Mutations in a nanobody designed against ClpS

The target was the bacterial ATP-dependent Clp protease adapter protein ClpS.

Target sequence: MDRKKTPYMAKPLADDETREKDRLAPLYWVVMHNDPVTTMDFVVNIIMKVFSIDYNDAVDIMYNIHNDGLEYITLMPLERAEMKVEQVHLAARRLNYPLTCTIEPEQA

Starting nanobody, numbered sequentially along the chain: EVQVVESGGGLVQPGGSLRLSCAASGFSFSTRRYAVGWYRQAPGNQHERVAIINYFGRTNYPDSVKGRFTISRDNAKNTGYLQMNSLKSEDTAVYYCATIEFSARSGRSYYWGQGTQVTVSS

Predicted complex (target, then binder):
């Protein structure tokens, strides 16, 4: 009977570190809220301009905001979400519109 | 009642490809306002998002799969898909589909499938 070799177990590669890093990069929903003042045309245009969403989808989102009180626009990293929200608020406030976005964790 | 069923998992060699399907059903689940997400969990690890597509088609991927995985959806069939190319051993996990219904009153509702095993091994 041949001499039995003990299997040599190599230490795993750093795959877990890569997966952990990916799981630690959380994303956030940008949420746009209805109000009684901001015009529908402004909402459509701001969705298109700030979030790079085409006209037909922006119109659908605007109607969802109007009918349901809010809509989830898109998912992005926190710093980008904060930047986009600030862009919306600055543009709205220049016209005295109270249009408001909020930011929520991907899984709340 | 909403149900989510994954399919398309299996055993594949490194560098291979698989296509996962996520069939959502439920007689009242016909809204256009849902997202489809694919998540994975290997033993001893937390859930990891690998793809999400919202109801109007915008996608997001983590760097670990970007360029290799593609999420898509067929709204007429109430079905989401995950095309996985250039598979690596570290992609071995149970893959879960979630459909995410958005509601002003309740926020977000996640409907999870049972999971499908993907094993990448030589």
């Amino acid at each position: 009977m041949d001499r039995k070799k003990t299997p040599y177990m190599a230490k795993p590669l750093a795959d877990d570190e890569t997966r952990e890093k990916d799981r630690l990069a959380p994303l956030y929903w940008v949420v746009m809220h209805n109000d009684p003042v901001t015009t529908m045309d402004f909402v459509v245009n701001i969705i298109m301009k700030v979030f790079s969403i085409d006209y037909n989808d922006a119109v659908d989102i605007m109607y969802n905001i109007h009918n349901d009180g809010l809509e989830y626009i898109t998912l992005m990293p926190l710093e980008r979400a904060e930047m986009k929200v600030e862009q919306v608020h600055l543009a709205a406030r220049r016209l005295n519109y109270p249009l408001t976005c909020t930011i929520e964790p991907e899984q709340a | 009642e909403v149900q989510v069923v994954e399919s398309g998992g299996g055993l594949v060699q490194p560098g291979g490809s698989l296509r996962l399907s996520c069939a959502a059903s439920g007689f009242s689940f016909s809204t256009r306002r849902y997202a489809v997400g694919w998540y994975r969990q290997a033993p001893g690890n937390q859930h990891e998002r690998v793809a999400i597509i919202n109801y109007f088609g915008r996608t997001n991927y983590p760097d670990s799969v970007k360029g290799r995985f593609t999420i898509s959806r067929d709204n007429a069939k109430n079905t989401g898909y995950l095309q996985m190319n250039s598979l690596k051993s570290e992609d071995t996990a149970v893959y879960y589909c979630a459909t995410i219904e958005f509601s002003a009153r309740s926020g977000r509702s996640y409907y999870w499938g049972q999971g499908t095993q993907v094993t990448v091994s030589s």

All structures and binding effects described here were computed rather than measured.

The first variant carried Asn54Asp in the binder's CDR2. The starting design could not be placed reliably on ClpS, so the asparagine's contacts were unknown. What the mutation did was boost predicted binding, and this became the working design. Asp54 hydrogen-bonded to target Thr74, probably helped by a carboxylate being a stronger acceptor than an amide.

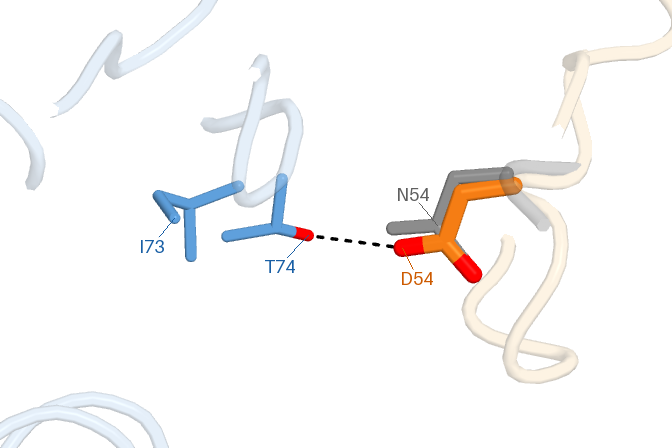
Asn54Asp near target Ile73 and Thr74, with the old binder laid onto the new pose (old side chain gray, new orange, target blue). Only one of the repeated predictions is pictured each time, with dashes for its possible hydrogen bonds; some don't hold up in repeat predictions, and the text doesn't count them.

Arg33Leu + Arg108Ser replaced two arginines. Arg33 in CDR1 had touched target Ile61 and formed salt bridges with Asp60 and Glu71; Arg108 in CDR3 had paired with target Glu104, touched Tyr72 and Ala108, and bonded to the backbone of Pro105 and Glu106. The predicted call: far worse. No dependable binding arrangement remained. Losing positive charge beside acidic residues may have mattered, but neither mutation was isolated.

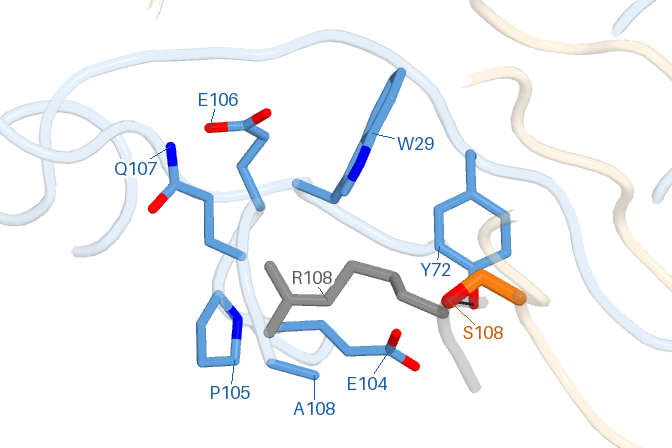
Arg108Ser with target Trp29, Tyr72 and Glu104 through Ala108.

Phe102Leu changed a CDR3 residue resting against target Trp29 and Tyr72. Predicted binding was about unchanged relative to the working design, which was kept. Leucine met the same rings, suggesting that this contact did not require an aromatic partner.

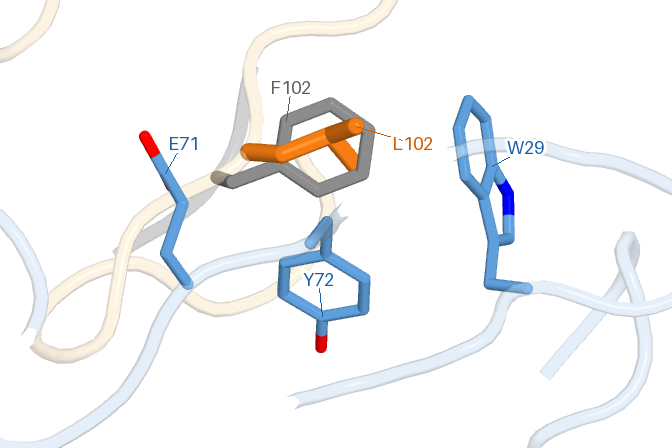
Phe102Leu beside target Trp29 and Tyr72.

Tyr110Lys replaced a CDR3 tyrosine hydrogen-bonded to the backbone of target Glu106. Its effect, basically, was to leave predicted binding as it was, and it was not adopted. Lysine formed a salt bridge with Glu106. As the binder shifted, its Ile52 reached target Leu27 while its Arg49 stopped packing against Glu106, so gains and losses may have cancelled.

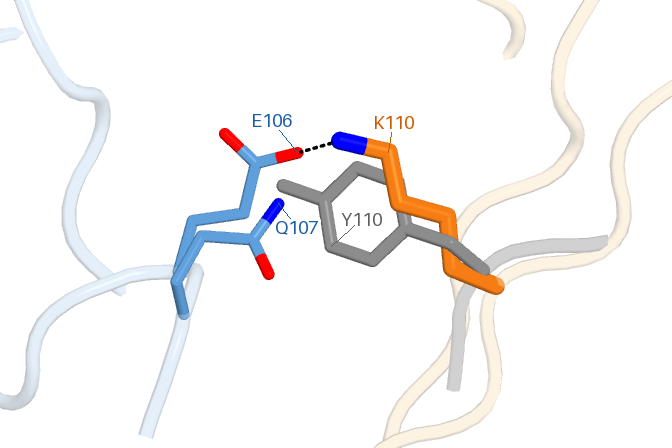
Tyr110Lys near target Glu106 and Gln107, with the old binder laid onto the new pose.

Tyr55Arg + Arg108Val + Tyr110Phe altered a CDR2 tyrosine with no lasting contact, the arginine paired with target Glu104, and the tyrosine bonded to target Glu106. The computed verdict: far better, and all three were carried forward. In a shifted pose, Arg55 paired with target Glu71 and bonded to the Tyr72 backbone, Val108 lay against target Trp29 and Tyr72, and Phe110 against target Glu106 and Gln107. Binder Arg32 also gained a salt bridge to target Asp57. Nonpolar packing plausibly contributed, though this variant could not apportion credit.

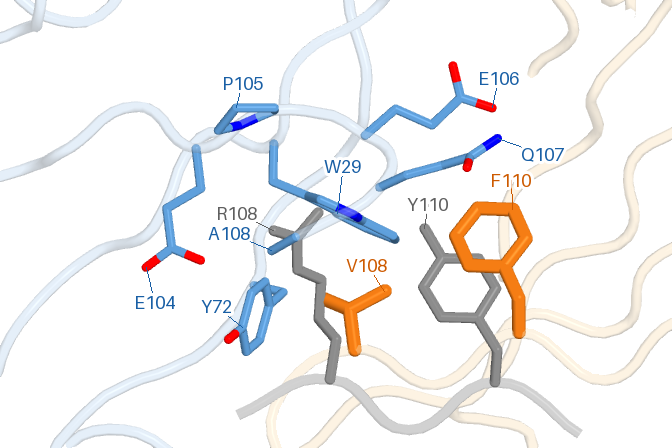
Arg108Val + Tyr110Phe with target Trp29, Tyr72, Glu106 and Gln107.

Phe110Glu exchanged the ring lying on target Glu106 and Gln107 for an acid. Predicted binding was greatly weakened relative to the working design, and the complex could no longer be modelled with confidence. Repulsion from Glu106 was a likely cause, consistent with the earlier tolerance of lysine.

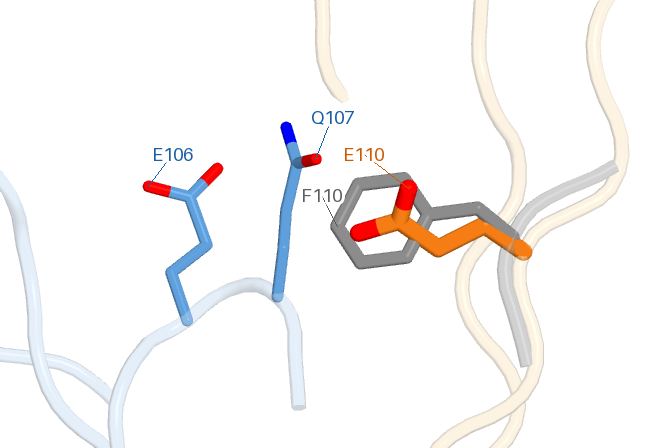
Phe110Glu near target Glu106 and Gln107, laid onto the earlier design's pose.

Arg55Gln + Arg58Gln + Asn60Trp altered CDR2, where Arg55 had paired with target Glu71, Arg58 had bonded to the backbone of target Phe51 and Ser52, and Asn60 had touched target Leu27. What the combination did was reduce predicted binding. Gln55 bonded to the backbone of target Ile73, and Gln58 only grazed Phe51. Trp60 spread over target Leu27, Met76, Pro77 and Arg80 and bonded to the Leu75 backbone. Either its broader footprint failed to offset the lost arginine bonds or its bulk carried a cost.

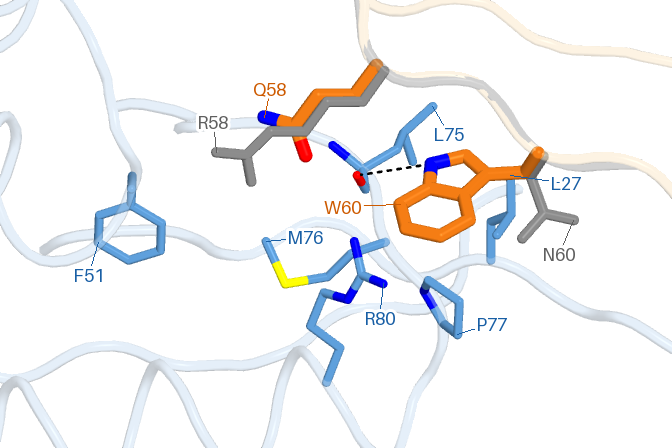
Arg58Gln + Asn60Trp with target Leu27, Phe51, Leu75, Met76, Pro77 and Arg80.

Phe102Pro again replaced the ring against target Trp29 and Tyr72. The predicted call: no real difference, so phenylalanine stayed. Proline kept both partners, and a shift brought binder Phe56 onto target Thr74. Even a small nonpolar residue seemed sufficient here.

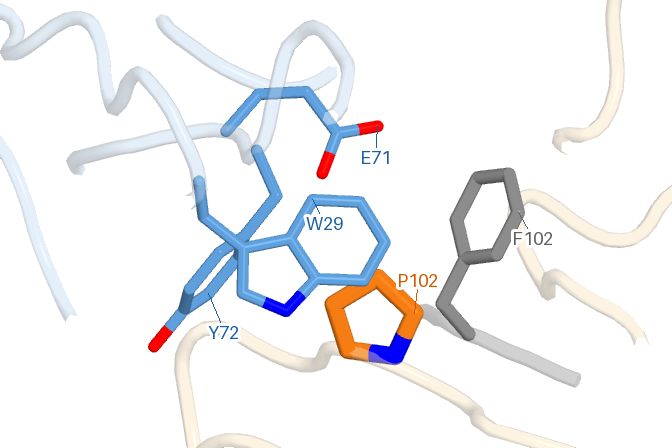
Phe102Pro beside target Trp29 and Tyr72.

Arg55His + Arg105Lys + Phe110Tyr changed the partner of target Glu71, a CDR3 arginine brushing target Asp68, and the ring on target Glu106 and Gln107. Modelled binding was much weaker than in the working design. Neither His55 nor Lys105 held a steady contact, while Tyr110 hydrogen-bonded to Glu106. The binder moved and its Val108 left target Trp29, so several losses may have added up.

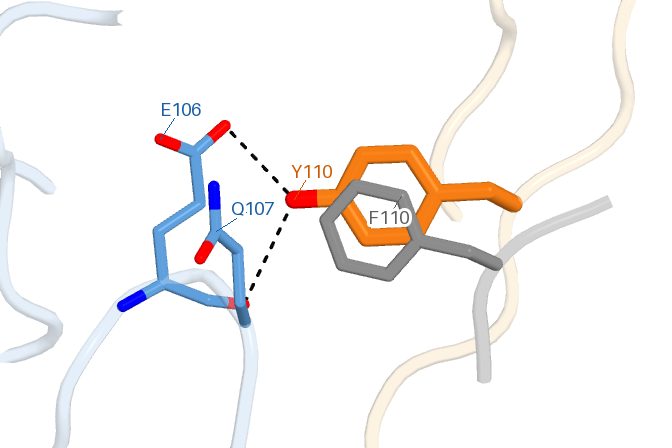
Phe110Tyr beside target Glu106 and Gln107.

Arg55Leu + Phe56Thr + Ala104Gly replaced the same Glu71 partner, a phenylalanine against target Ile53 and Asp57, and an alanine against target Asp68 and Leu70. Their effect was to reduce predicted binding sharply, leaving no trustworthy pose. Lost packing and a more flexible CDR3 were possible causes that could not be separated.

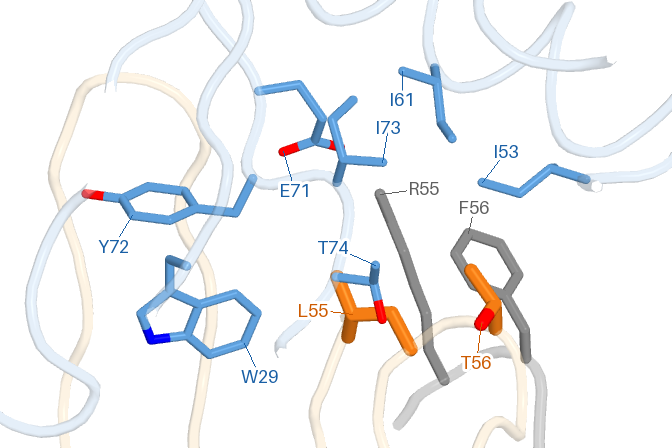
Arg55Leu + Phe56Thr near target Ile53, Glu71 and Tyr72, laid onto the earlier design's pose.

Asp54Asn restored the original amide at the position hydrogen-bonded to target Thr74. The computed verdict: far worse. The binder's placement became uncertain again despite the mutations adopted since, suggesting that the interface still depended on this carboxylate.

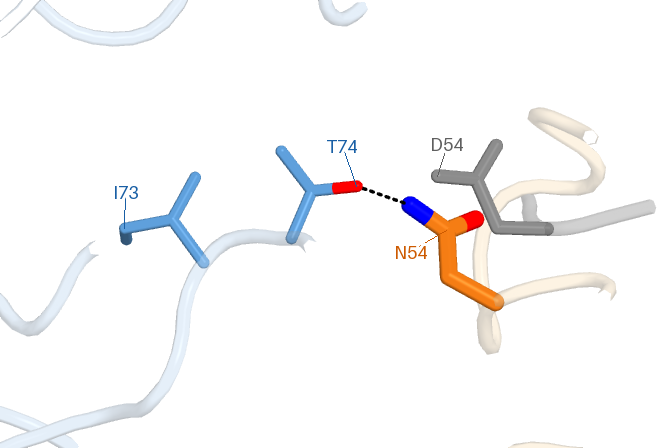
Asp54Asn beside target Ile73 and Thr74.

Val108Arg reverted the valine lying on target Trp29 and Tyr72. Predicted binding weakened relative to the working design. Arginine touched both rings and recovered its bonds to target Glu104 and the nearby backbone, but the pose moved and binder Phe110 lost target Glu106. The compact valine probably fitted better, without the cost of ordering and desolvating a long, charged chain.

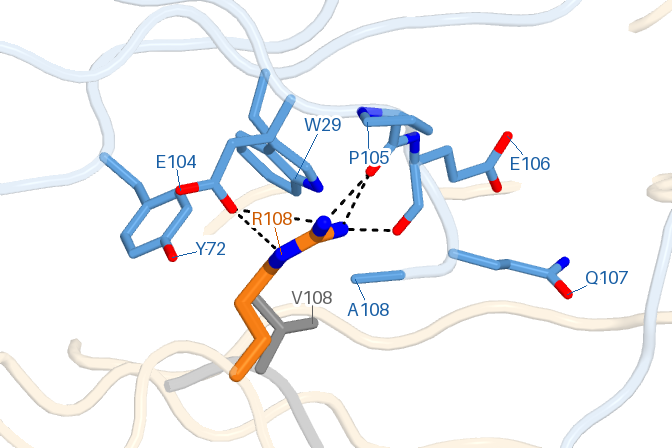
Val108Arg with target Trp29, Tyr72 and Glu104 through Ala108.

Asn60His changed the CDR2 residue touching target Leu27. What it did was boost predicted binding, and it joined the working design. Histidine touched the same leucine in an adjusted pose. Its ring may have offered a better packing surface, but the contacts alone did not explain the gain.

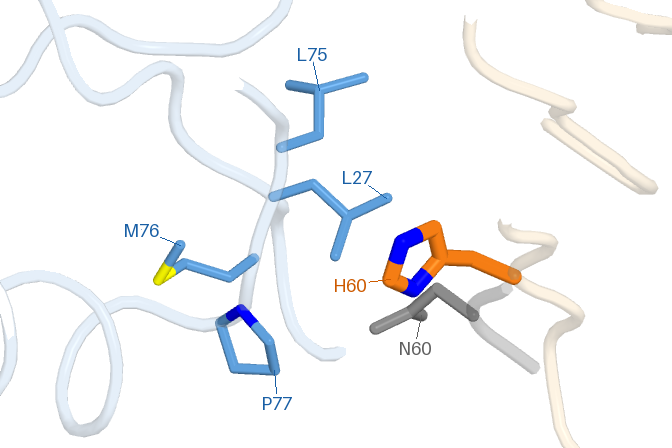
Asn60His with target Leu27, Leu75, Met76 and Pro77.

Arg33Asn + Arg55Met + Phe110Leu came next. By then Arg33 paired with target Asp68 and Glu71, Arg55 engaged target Glu71 and Tyr72, and Phe110 rested on target Gln107. The predicted call: far worse. No convincing complex emerged. Removing both positive partners of Glu71 may have been too costly, although the lost ring could also have mattered.

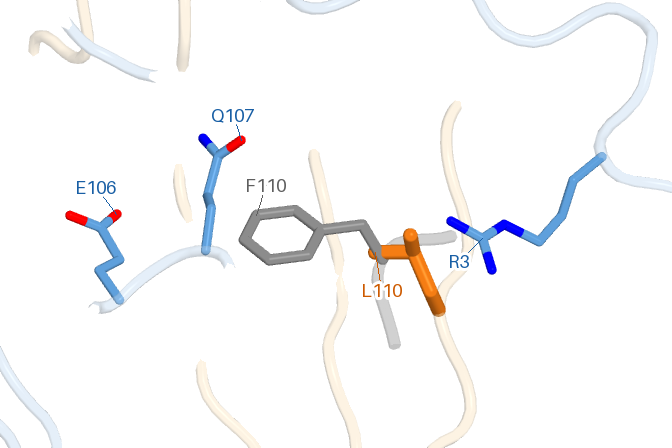
Phe110Leu near target Arg3, Glu106 and Gln107, laid onto the earlier design's pose.

Arg58Leu + Tyr111Ala replaced the arginine bonded to the backbone of target Phe51 and Ser52, along with a CDR3 tyrosine lacking a stable partner. Computed binding fell relative to the working design. Leu58 merely brushed target Thr74 and Leu75, and Ala111 found no lasting contact. The missing backbone bonds were a plausible cause, though Tyr111 might have supported its own loop.

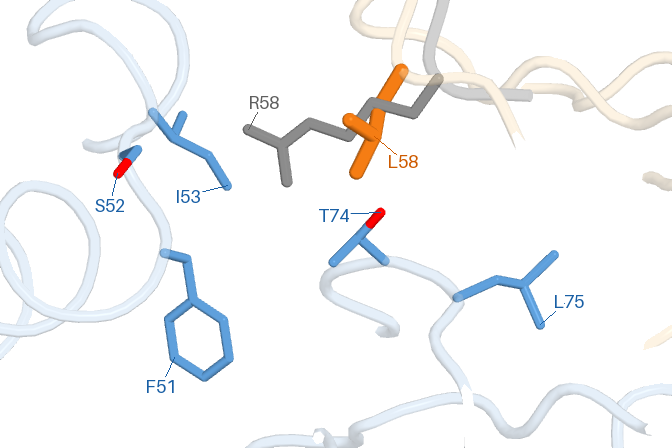
Arg58Leu with target Phe51, Ser52, Thr74 and Leu75.

Arg58Phe changed that backbone-bonding arginine alone. Its effect was to reduce predicted binding. The ring only skimmed target Phe51, Ser52, Ile53 and Thr74, while a shift brought binder Trp112 onto target Pro7. As glutamine and leucine had also lost the backbone bonds, this position appeared to need both reach and hydrogen-bond donors.

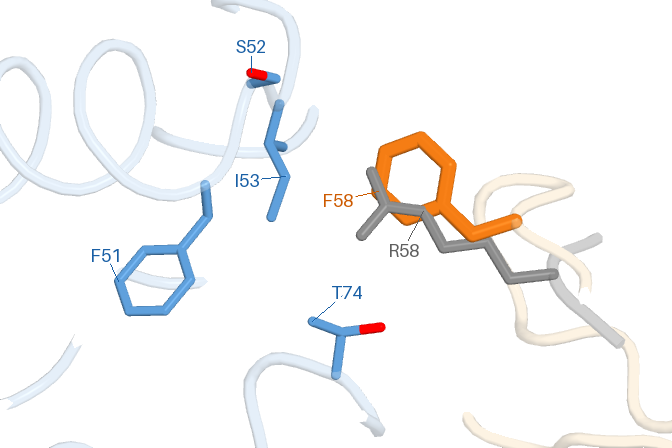
Arg58Phe with target Phe51, Ser52, Ile53 and Thr74.

Arg55Ala truncated the residue engaging target Glu71 and the Tyr72 backbone. The computed verdict: about the same, and arginine was retained. Alanine made no persistent contact, and binder Arg33 lost its bridge to target Asp68 as the pose moved. These losses did not explain the tolerance, which suggested that earlier combinations involving position 55 owed much to their other mutations.

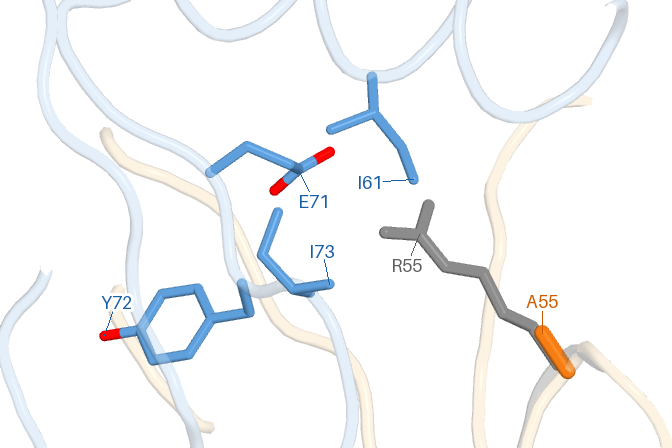
Arg55Ala with target Ile61, Glu71, Tyr72 and Ile73.

Arg33Asn + Phe102Leu replaced the arginine paired with target Asp68 and Glu71 and the ring on target Trp29 and Tyr72. Predicted binding improved relative to the working design, and both were adopted. Asn33 hydrogen-bonded to Glu71 and the Tyr72 backbone, which binder Arg55 released, while Leu102 kept both aromatic partners. In the shifted pose, binder Ala35 reached target Trp29 and binder His60 reached target Leu75. Since Phe102Leu had been neutral earlier, asparagine was the likelier contributor, but it was never tested alone. Unlike the previous Asn33 variant, this one retained Arg55 and Phe110.

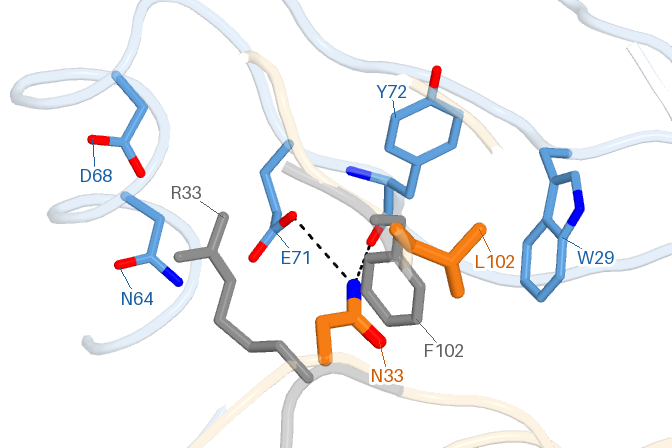
Arg33Asn + Phe102Leu with target Trp29, Asp68, Glu71 and Tyr72.

Ile52Asn + His60Phe + Ser103Tyr changed an isoleucine against target Leu75, a histidine touching target Leu27 and Leu75 and bonded to the latter's backbone, and a CDR3 serine grazing target Leu70 and Tyr72. What they did was reduce predicted binding greatly, with no reliable placement left. A polar group against leucine, a lost hydrogen bond or crowding by tyrosine could each have contributed.

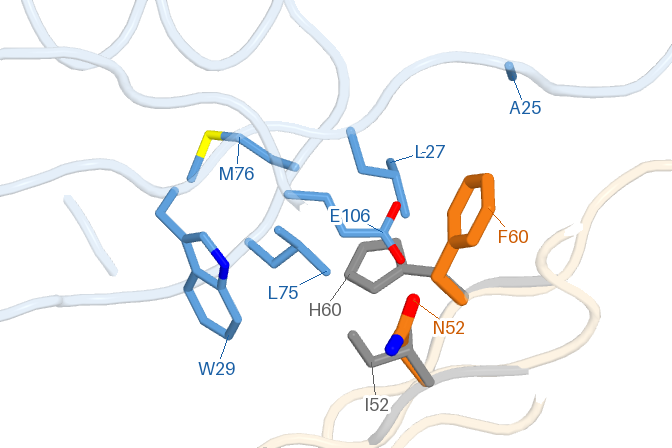
Ile52Asn + His60Phe near target Leu27 and Leu75, laid onto the earlier design's pose.

The best design overall carried Arg33Asn + Asn54Asp + Tyr55Arg + Asn60His + Phe102Leu + Arg108Val + Tyr110Phe. It was predicted to bind far better than the start, with a confidently modelled interface.

Final sequence: EVQVVESGGGLVQPGGSLRLSCAASGFSFSTRNYAVGWYRQAPGNQHERVAIIDRFGRTHYPDSVKGRFTISRDNAKNTGYLQMNSLKSEDTAVYYCATIELSARSGVSFYWGQGTQVTVSS

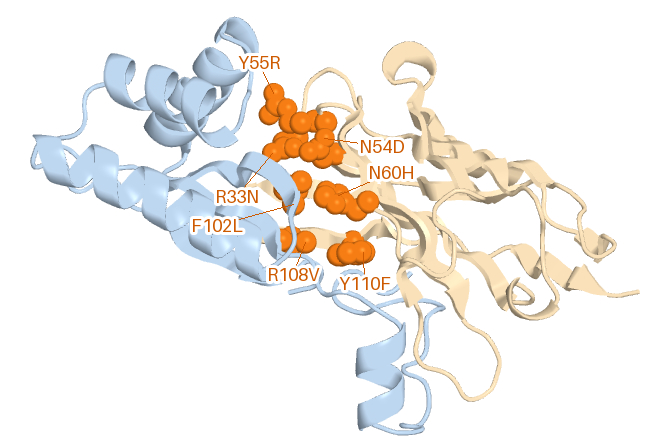
The whole final complex, with ClpS pale blue, the binder pale orange, and side chains differing from the start as orange spheres.

Against ClpS, the predictions most clearly favored aspartate at binder position 54 for target Thr74, arginine at 58 for the backbone of target Phe51 and Ser52, and histidine at 60 beside target Leu27 and Leu75. Over target Trp29 and Tyr72 they favored nonpolar packing, with valine preferred to arginine at 108 and phenylalanine, leucine or proline accepted at 102. Position 110 tolerated an aromatic ring or lysine. Asparagine at 33 suited target Glu71 alongside Arg55, which had itself been dispensable while Arg33 was present. In the final model, binder Ile52, Phe56 and Ala104 added packing, and framework residues met target Met9, Leu24, Leu27 and Glu106, though none was tested singly. The predictions argued against asparagine at 54, an acid at 110, a hydrophobic residue at 58, and assuming that an extra salt bridge would make a better binder.